Student: The target is a DUF4296 domain-containing protein from a Deltaproteobacteria bacterium: MFRRVVLLLTLSALSACVWRSYESIVEVHLTVLLQMTDKLCGIGEDAHVPAAADMAEFTYPAQRGRQFLRQFQRYAERSSYKDFGEFLDHYEAMLKRVDAARVNPESWHAERPLQLRDRALLSHLAATIRRDLKG

The starting nanobody is: QVQLQESGGGLVQPGGSLRLSCAASGRTLSDYLVSWFRQAPGKEREFVATALGSSGSTFYADSVQGRFTVSRDNAKNTVYLQMNSLKPEDTAVYYCAIERYSRDGVEDPYWGQGTQVTVSS

The two are predicted to dock like this:
């Protein structure tokens, strides 16, 4: 009796762990990408465009996010999966704006409202994904 | 050739409402991220609200959350900003801007000319 009940609880916990594993992986990606977004957008009005040599710090987390999507295509119908794809689309677009600004650094200051909008947009998408993970 | 025209600004008393319009020609807005920004005299331009093209989602700056609503009318190629419960601190020139994002690049944003909103007792 007790061993069978423990086994059933253990199997239920393993199923929850698998579900939490997907959710935990998405959450890790969001946390890292939001940290990189904050660094790029500069709380405190950092006016410096990152050098090309320093961009790997910002591009690698997006590449890892894309690898996650490719490896976990079985989740493609979930809202959280689709919304994470949209999050990455916007994050990568922000990186291309940074690259364009390196050619013309004066444009970086003129783009400050767009940088703050990108931060707000990515935060909003992350909150949406987090809600969808609970569903 | 993209043209953006904001309209609907004006003078309103605190607590009042206005609806701003951003009408586009030369491009179909349904594929674009459309954002509203505002700039008060002597201040930096700041984000107000965004309507996403692909998902239909909207999001807002904290200062306007619950008071402002952005919406689209794709048949009229127009985006609206409904502003309710207006406060004097909402006084600014309001601009719409559009961008198309893609995995291959980002277009420079197109900005409208702006429409003045004045909230005064």
């Amino acid at each position: 009796m007790f061993r069978r009940v423990v086994l059933l609880l253990t199997l239920s916990a393993l199923s929850a762990c698998v579900w939490r594993s997907y959710e935990s992986i998405v959450e890790v990606h969001l946390t890292v990408l939001l940290q990189m977004t904050d660094k790029l957008c500069g709380i405190g009005e950092d006016a410096h465009v990152p050098a090309a040599a320093d961009m790997a710090e910002f591009t690698y987390p997006a590449q890892r996010g894309r690898q996650f999507l490719r490896q976990f295509q079985r989740y493609a119908e979930r809202s959280s999966y689709k919304d994470f794809g949209e999050f990455l689309d916007h994050y990568e677009a922000m990186l291309k704006r940074v690259d364009a600004a390196r050619v013309n650094p004066e444009s970086w200051h003129a783009e400050r409202p767009l940088q703050l909008r990108d931060r707000a947009l990515l935060s909003h998408l992350a909150a949406t994904i987090r809600r969808d993970l609970k569903g | 050739q993209v043209q953006l025209q904001e309209s609907g600004g004006g003078l309103v008393q605190p607590g009042g409402s206005l609806r701003l319009s951003c009408a586009a020609s030369g491009r179909t807005l349904s594929d674009y991220l459309v954002s509203w920004f505002r700039q008060a005299p002597g201040k930096e331009r700041e984000f107000v609200a965004t309507a996403l093209g692909s998902s239909g989602s909207t999001f807002y700056a904290d200062s306007v959350q619950g008071r402002f609503t952005v919406s689209r009318d794709n048949a009229k190629n127009t985006v609206y900003l409904q502003m309710n419960s207006l406060k004097p601190e909402d006084t600014a020139v309001y601009y719409c801007a559009i961008e198309r994002y893609s995995r291959d690049g980002v277009e420079d944003p197109y900005w409208g000319q702006g429409t003045q909103v004045t909230v005064s007792s």

Tutor: The structures and binding effects are all computed, so they are presumably sensible estimates, but none is measured.

Student: The first design is S55D+E99M+D104E, numbered sequentially along the chain. Binder Glu99 forms salt bridges with target Arg97 and Arg117, while Ser55 and Asp104 only graze the target. Is it predicted to outperform the starting design?

Tutor: No, it underperforms badly, and no reliable binding pose emerges. Losing a polar partner for the arginines may be responsible, though the substitutions aren't separated.

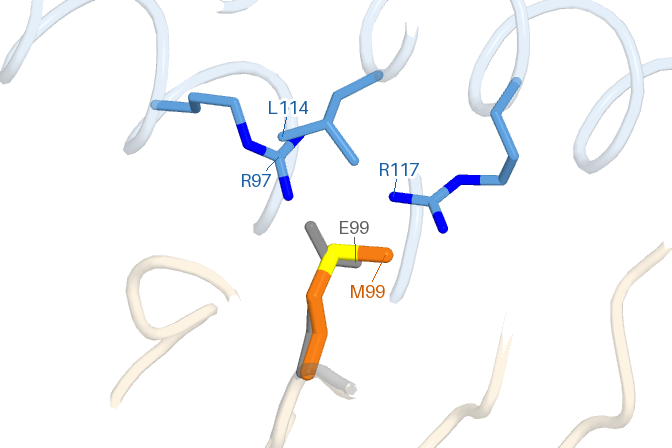
E99M overlaid on the earlier pose near target Arg97, Leu114 and Arg117, with the old side chain gray, the new orange and target residues blue. These views use one predicted model apiece and draw its polar contacts as dashes; the discussion ignores those that don't recur across predictions.

Student: Binder Ser54 brushes target Glu86, and binder Ser102 has no stable contact. True or false: S54K+S102T would boost predicted affinity.

Tutor: True, it goes up, making this the best design so far. Lys54 rests against target Glu86 and forms a salt bridge with Asp89, while Thr102 stays unengaged, so a positive charge probably suits this acidic patch. Binder Ser57 and Tyr101 also gain hydrogen bonds to target His124 and Glu86, respectively.

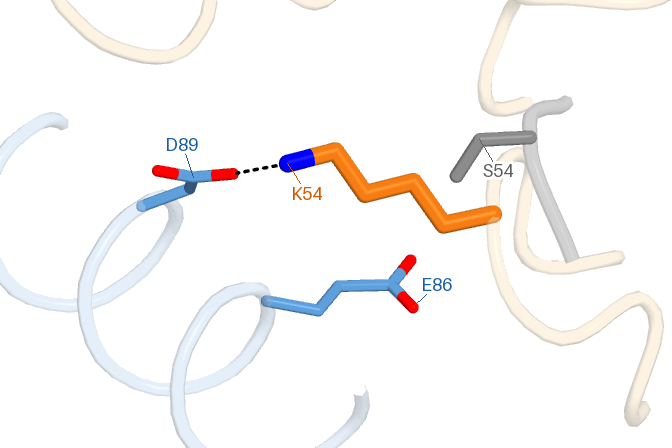
S54K beside target Glu86 and Asp89.

Student: Does S57V, replacing the serine bonded to target His124, leave modelled binding unchanged?

Tutor: No, it falls sharply. Valine's side chain cannot hydrogen-bond and only skims target His124 and Leu125, which suggests the hydroxyl matters.

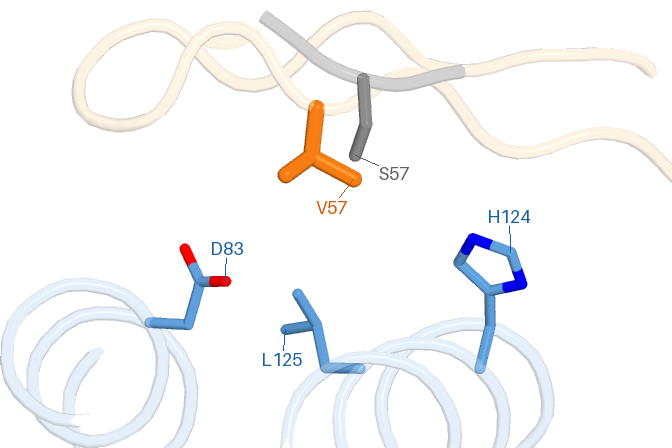
S57V with target Asp83, His124 and Leu125.

Student: Binder Lys54 pairs with target Asp89, which binder Gly105 grazes, and binder Val106 lies against target Asp89 and His90. Is K54R+G105I+V106S expected to outperform the best design so far?

Tutor: No, it underperforms. Arg54 keeps the salt bridge, but Ser106 and, faintly, Ile105 now meet target Lys96. Binder Arg103 ends up beside target Arg66, so the CDR3 loop may have shifted into charge repulsion.

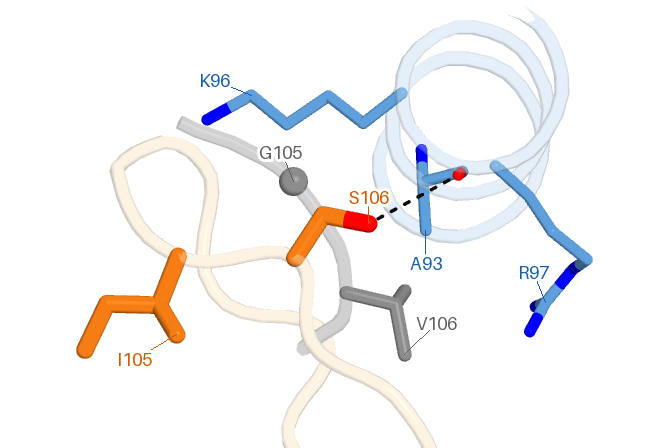
V106S and G105I near target Ala93, Lys96 and Arg97, with the old binder overlaid on the new pose.

Student: Binder Leu33 contacts target His90, and binder Pro109 contacts target Leu114. True or false: L33I+P109T would raise computed affinity.

Tutor: False; it drops steeply. Both new residues keep those partners, but binder Tyr101 loses its hold on target Glu86. Altered branching or a looser loop could be the cause.

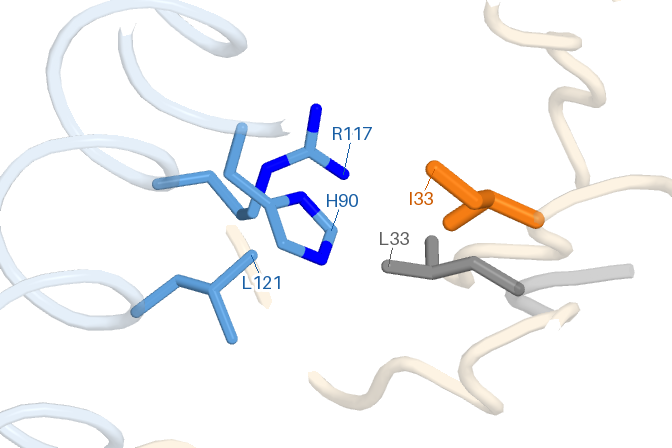
L33I among target His90, Arg117 and Leu121.

Student: Binder Gly105 hardly reaches target Asp89. Does G105P leave predicted binding unchanged?

Tutor: No, it goes far down. Pro105 finds no lasting contact, binder Val106 leaves target His90, and binder Arg103 again nears target Arg66. Proline probably forbids a loop shape that glycine allows.

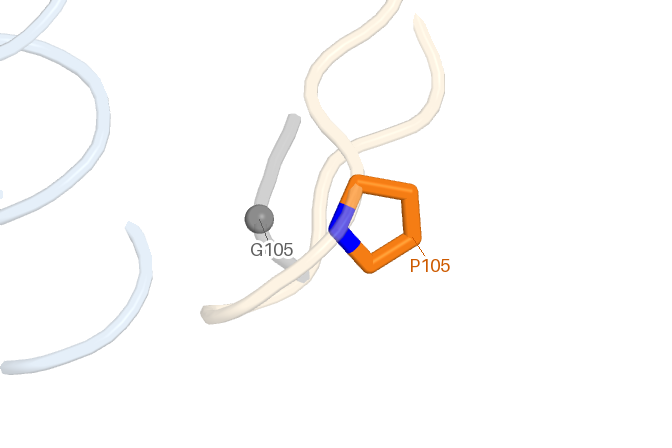
G105P, with the old binder overlaid on the new pose.

Student: Binder Phe59 covers target Arg117, Ala120, Leu121 and His124, and binder Glu99 bridges target Arg97 and Arg117. Does F59Y+E99S outperform the best design so far?

Tutor: No, it is predicted to bind far worse, with no dependable pose. Serine may be too short to reach Arg117, or tyrosine's hydroxyl may fit poorly against the helix.

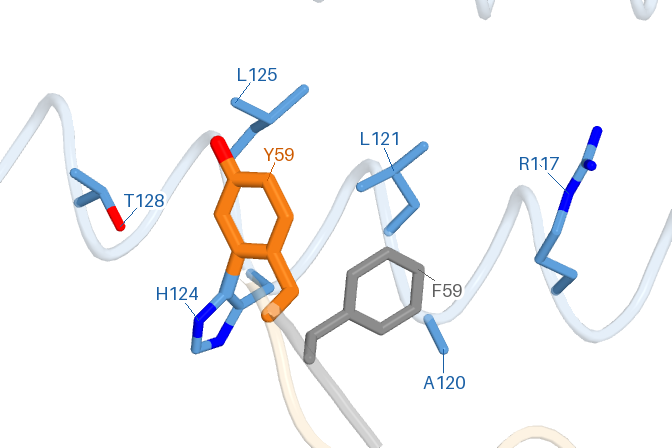
F59Y with target Arg117, Ala120, Leu121 and His124.

Student: True or false: V106N, replacing the valine against target Asp89 and His90, would boost modelled affinity.

Tutor: False; it goes down. Asn106 sits against target Ala93 instead, binder Tyr101 loses its bond to target Glu86, and binder Arg103 approaches target Arg66. The loop seems to settle less favorably.

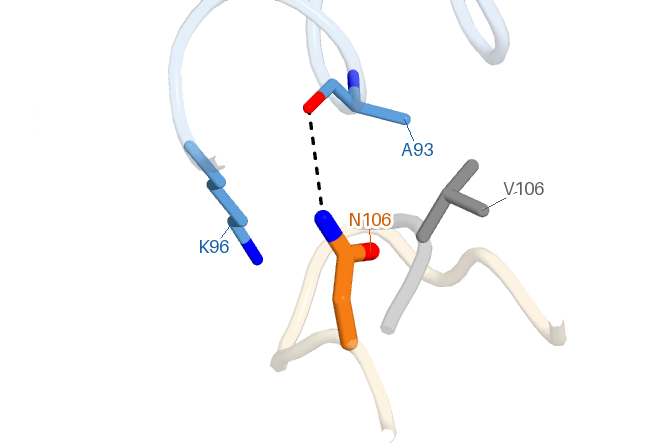
V106N near target Ala93 and Lys96, with the old binder overlaid on the new pose.

Student: E99Q removes the charge that pairs with target Arg97 and Arg117. Does it leave predicted binding unchanged?

Tutor: No, it goes up, and this becomes the best design so far. Gln99 hydrogen-bonds to target Arg117, and binder Asp104 gains a backbone hydrogen bond with target Lys96. Apparently a polar group with this reach is enough, perhaps because a neutral amide costs less to bury.

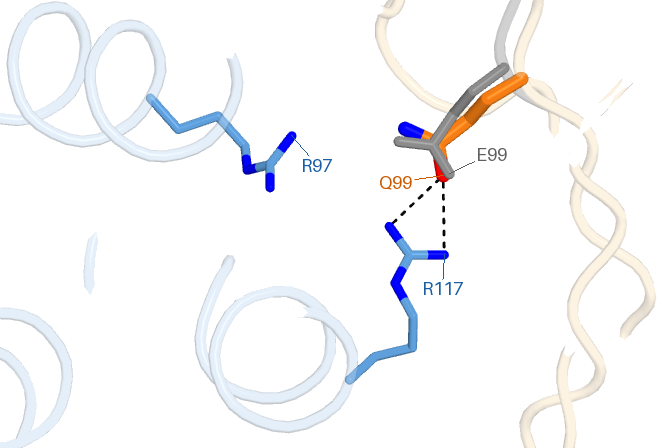
E99Q beside target Arg97 and Arg117.

Student: Binder Ser55 has a backbone hydrogen bond with target Glu86, and binder Phe59 lies on target Ala120, Leu121 and His124. Is S55T+F59L expected to outperform the best design so far?

Tutor: No, it underperforms. Leu59 keeps the same partners, but Thr55 only brushes target Asp83 and Glu86. The lost bond or leucine's smaller surface could explain it.

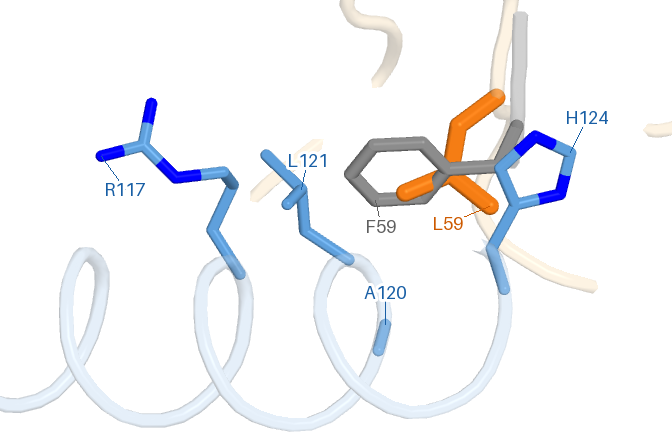
F59L against target Arg117, Ala120, Leu121 and His124.

Student: Binder Leu33 touches target His90, and binder Tyr101 hydrogen-bonds to target Glu86 and His90. True or false: L33P+Y101V would raise predicted affinity.

Tutor: False; it falls a long way. Val101 nestles against target Asp89, His90 and Ala93, but Pro33 almost loses His90. Proline may also distort the binder's backbone, though this pair alone can't assign blame.

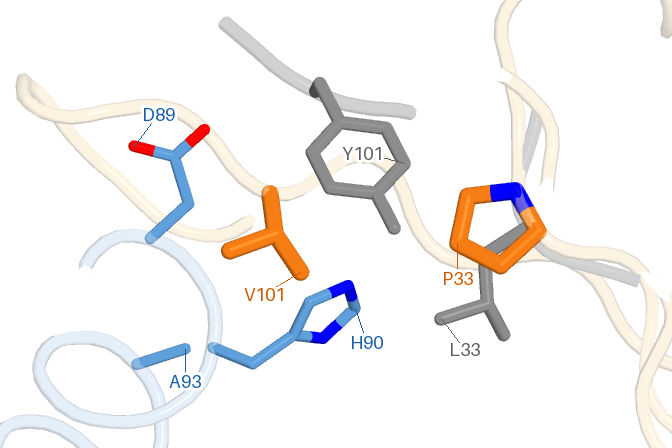
Y101V and L33P near target Asp89, His90 and Ala93, with the old binder overlaid on the new pose.

Student: Does L33F, changing only that leucine against target His90, leave computed binding unchanged?

Tutor: No, it goes down. Phe33 still meets His90, but binder Ser57 loses its bond to target His124. The larger ring may nudge the binder out of position.

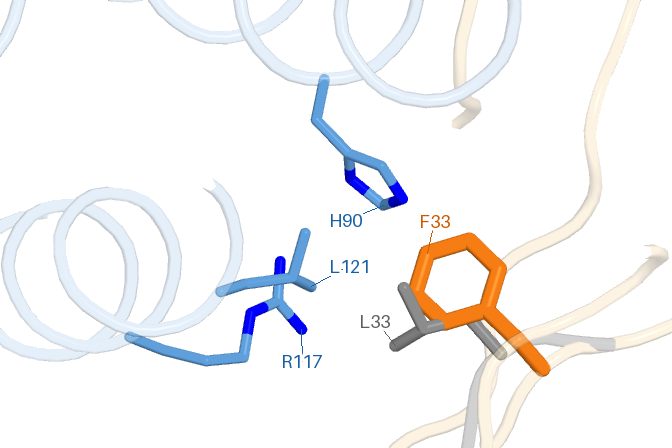
L33F among target His90, Arg117 and Leu121.

Student: L33Y+T50V changes the same leucine and binder Thr50, which grazes target Arg117. Does it outperform the best design so far?

Tutor: No, predicted binding is much weaker, and no trustworthy pose remains. Crowding by tyrosine would fit the phenylalanine result, but Val50 may contribute.

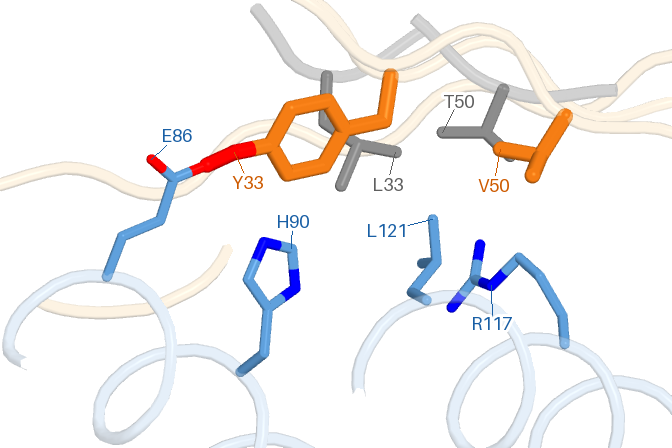
L33Y and T50V with target Glu86, His90, Arg117 and Leu121.

Student: True or false: L33R, again at the contact with target His90, would boost expected affinity.

Tutor: False; it plunges, leaving no convincing pose. A long, positive side chain probably suits neither this snug space nor nearby target Arg117.

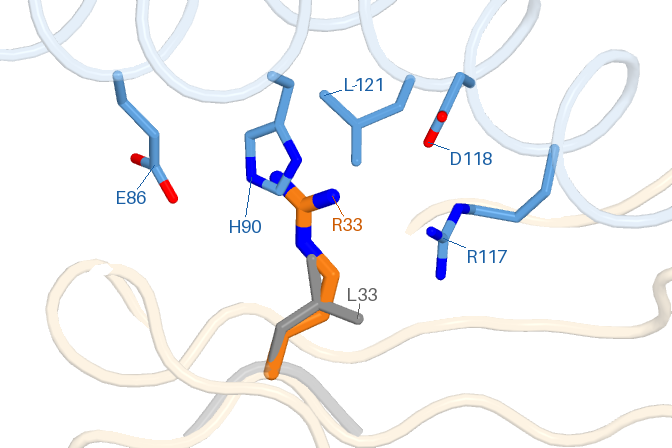
L33R overlaid on the earlier pose near target His90, Arg117 and Leu121.

Student: Binder Tyr101 bonds to target Glu86 and His90, binder Arg103 has no stable contact, and binder Val106 touches target Asp89, His90 and Ala93. Does Y101V+R103E+V106S leave predicted binding unchanged?

Tutor: No, it goes up, giving a new best design so far. Val101 covers target Asp89, His90 and Ala93, and Glu103 makes a backbone hydrogen bond with Asp89. Ser106 touches Ala93 and makes a backbone hydrogen bond with target Lys96. Binder Leu33 and Leu52 also gain packing.

The smaller valine may let the surfaces close up, while glutamate would avoid repelling target Arg66. Y101V and V106S each appear in poorer designs too, so context seems to matter, and no single substitution earns the credit.

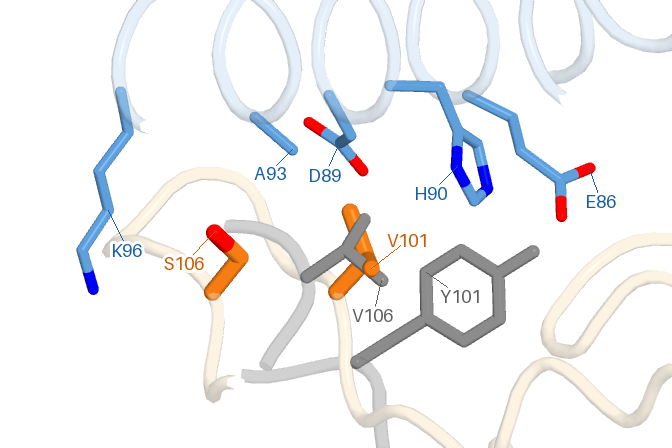
Y101V and V106S with target Glu86, Asp89, His90, Ala93 and Lys96.

Student: T58L+E103H+S106Y replaces those partners of target Asp89 and Lys96, plus binder Thr58, which skims target His124. Is it predicted to outperform the best design so far?

Tutor: No, it underperforms by a wide margin. Leu58 stays peripheral, His103 adds a hydrogen bond to target Arg66, and Tyr106 spreads over target Ala93, Lys96 and Arg97. However, the backbone bonds between binder position 106 and Lys96 and between binder Lys54 and target Glu86 disappear. The added bulk may disturb the fit.

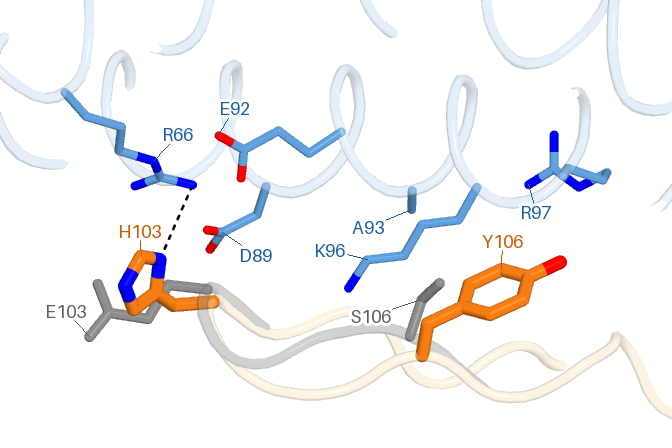
E103H and S106Y near target Arg66, Asp89, Ala93, Lys96 and Arg97.

Student: Binder Leu33 now contacts target His90 and Leu121, and binder Ser35 hydrogen-bonds to target Arg117. True or false: L33I+S35I would boost modelled affinity.

Tutor: False; it drops greatly, with no credible pose. Ile35 cannot supply serine's hydrogen bond and may crowd Arg117, although L33I could share the blame.

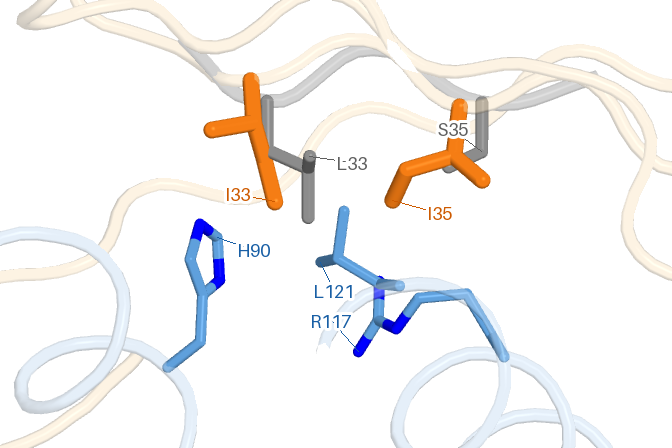
L33I and S35I with target His90, Arg117 and Leu121.

Student: Which design is best overall?

Tutor: The one carrying S54K+E99Q+Y101V+S102T+R103E+V106S, which has a confidently modelled interface and is predicted to bind far better than the start: QVQLQESGGGLVQPGGSLRLSCAASGRTLSDYLVSWFRQAPGKEREFVATALGKSGSTFYADSVQGRFTVSRDNAKNTVYLQMNSLKPEDTAVYYCAIQRVTEDGSEDPYWGQGTQVTVSS

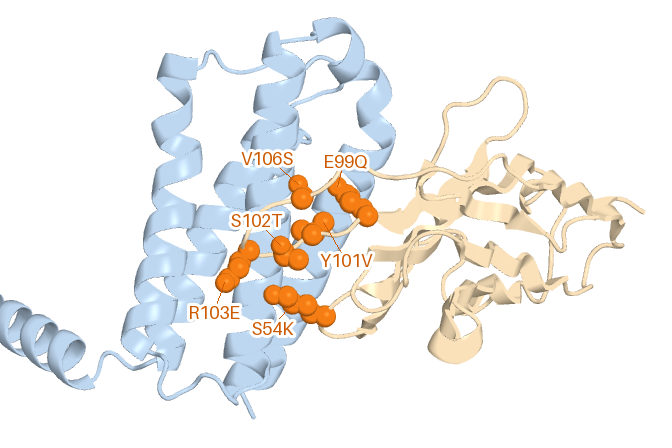
The final complex, with the target pale blue, the binder pale orange and side chains that differ from the start as orange spheres.

Student: What does this target want from a binder?

Tutor: The predictions favor close hydrophobic packing on its helices, edged by polar contacts. Binder Leu33, Leu52, Phe59 and Val101 cover the surface around target His90 and Leu121, while binder Phe37, Phe47, Pro109 and Trp111 cover the stretch from target Pro113 to Ala120.

For the binder's polar contacts, they favor lysine at 54 facing target Glu86 and Asp89, serine at 55 for Glu86, serine at 57 for His124, and serine at 35 with glutamine at 99 for Arg117. In CDR3, they favor keeping Gly105 and combining Val101, Glu103 and Ser106.

They argue against rings or a positive charge in place of binder Leu33, removing the hydroxyl at 57, stiffening position 105, and loop shapes that bring an arginine beside target Arg66.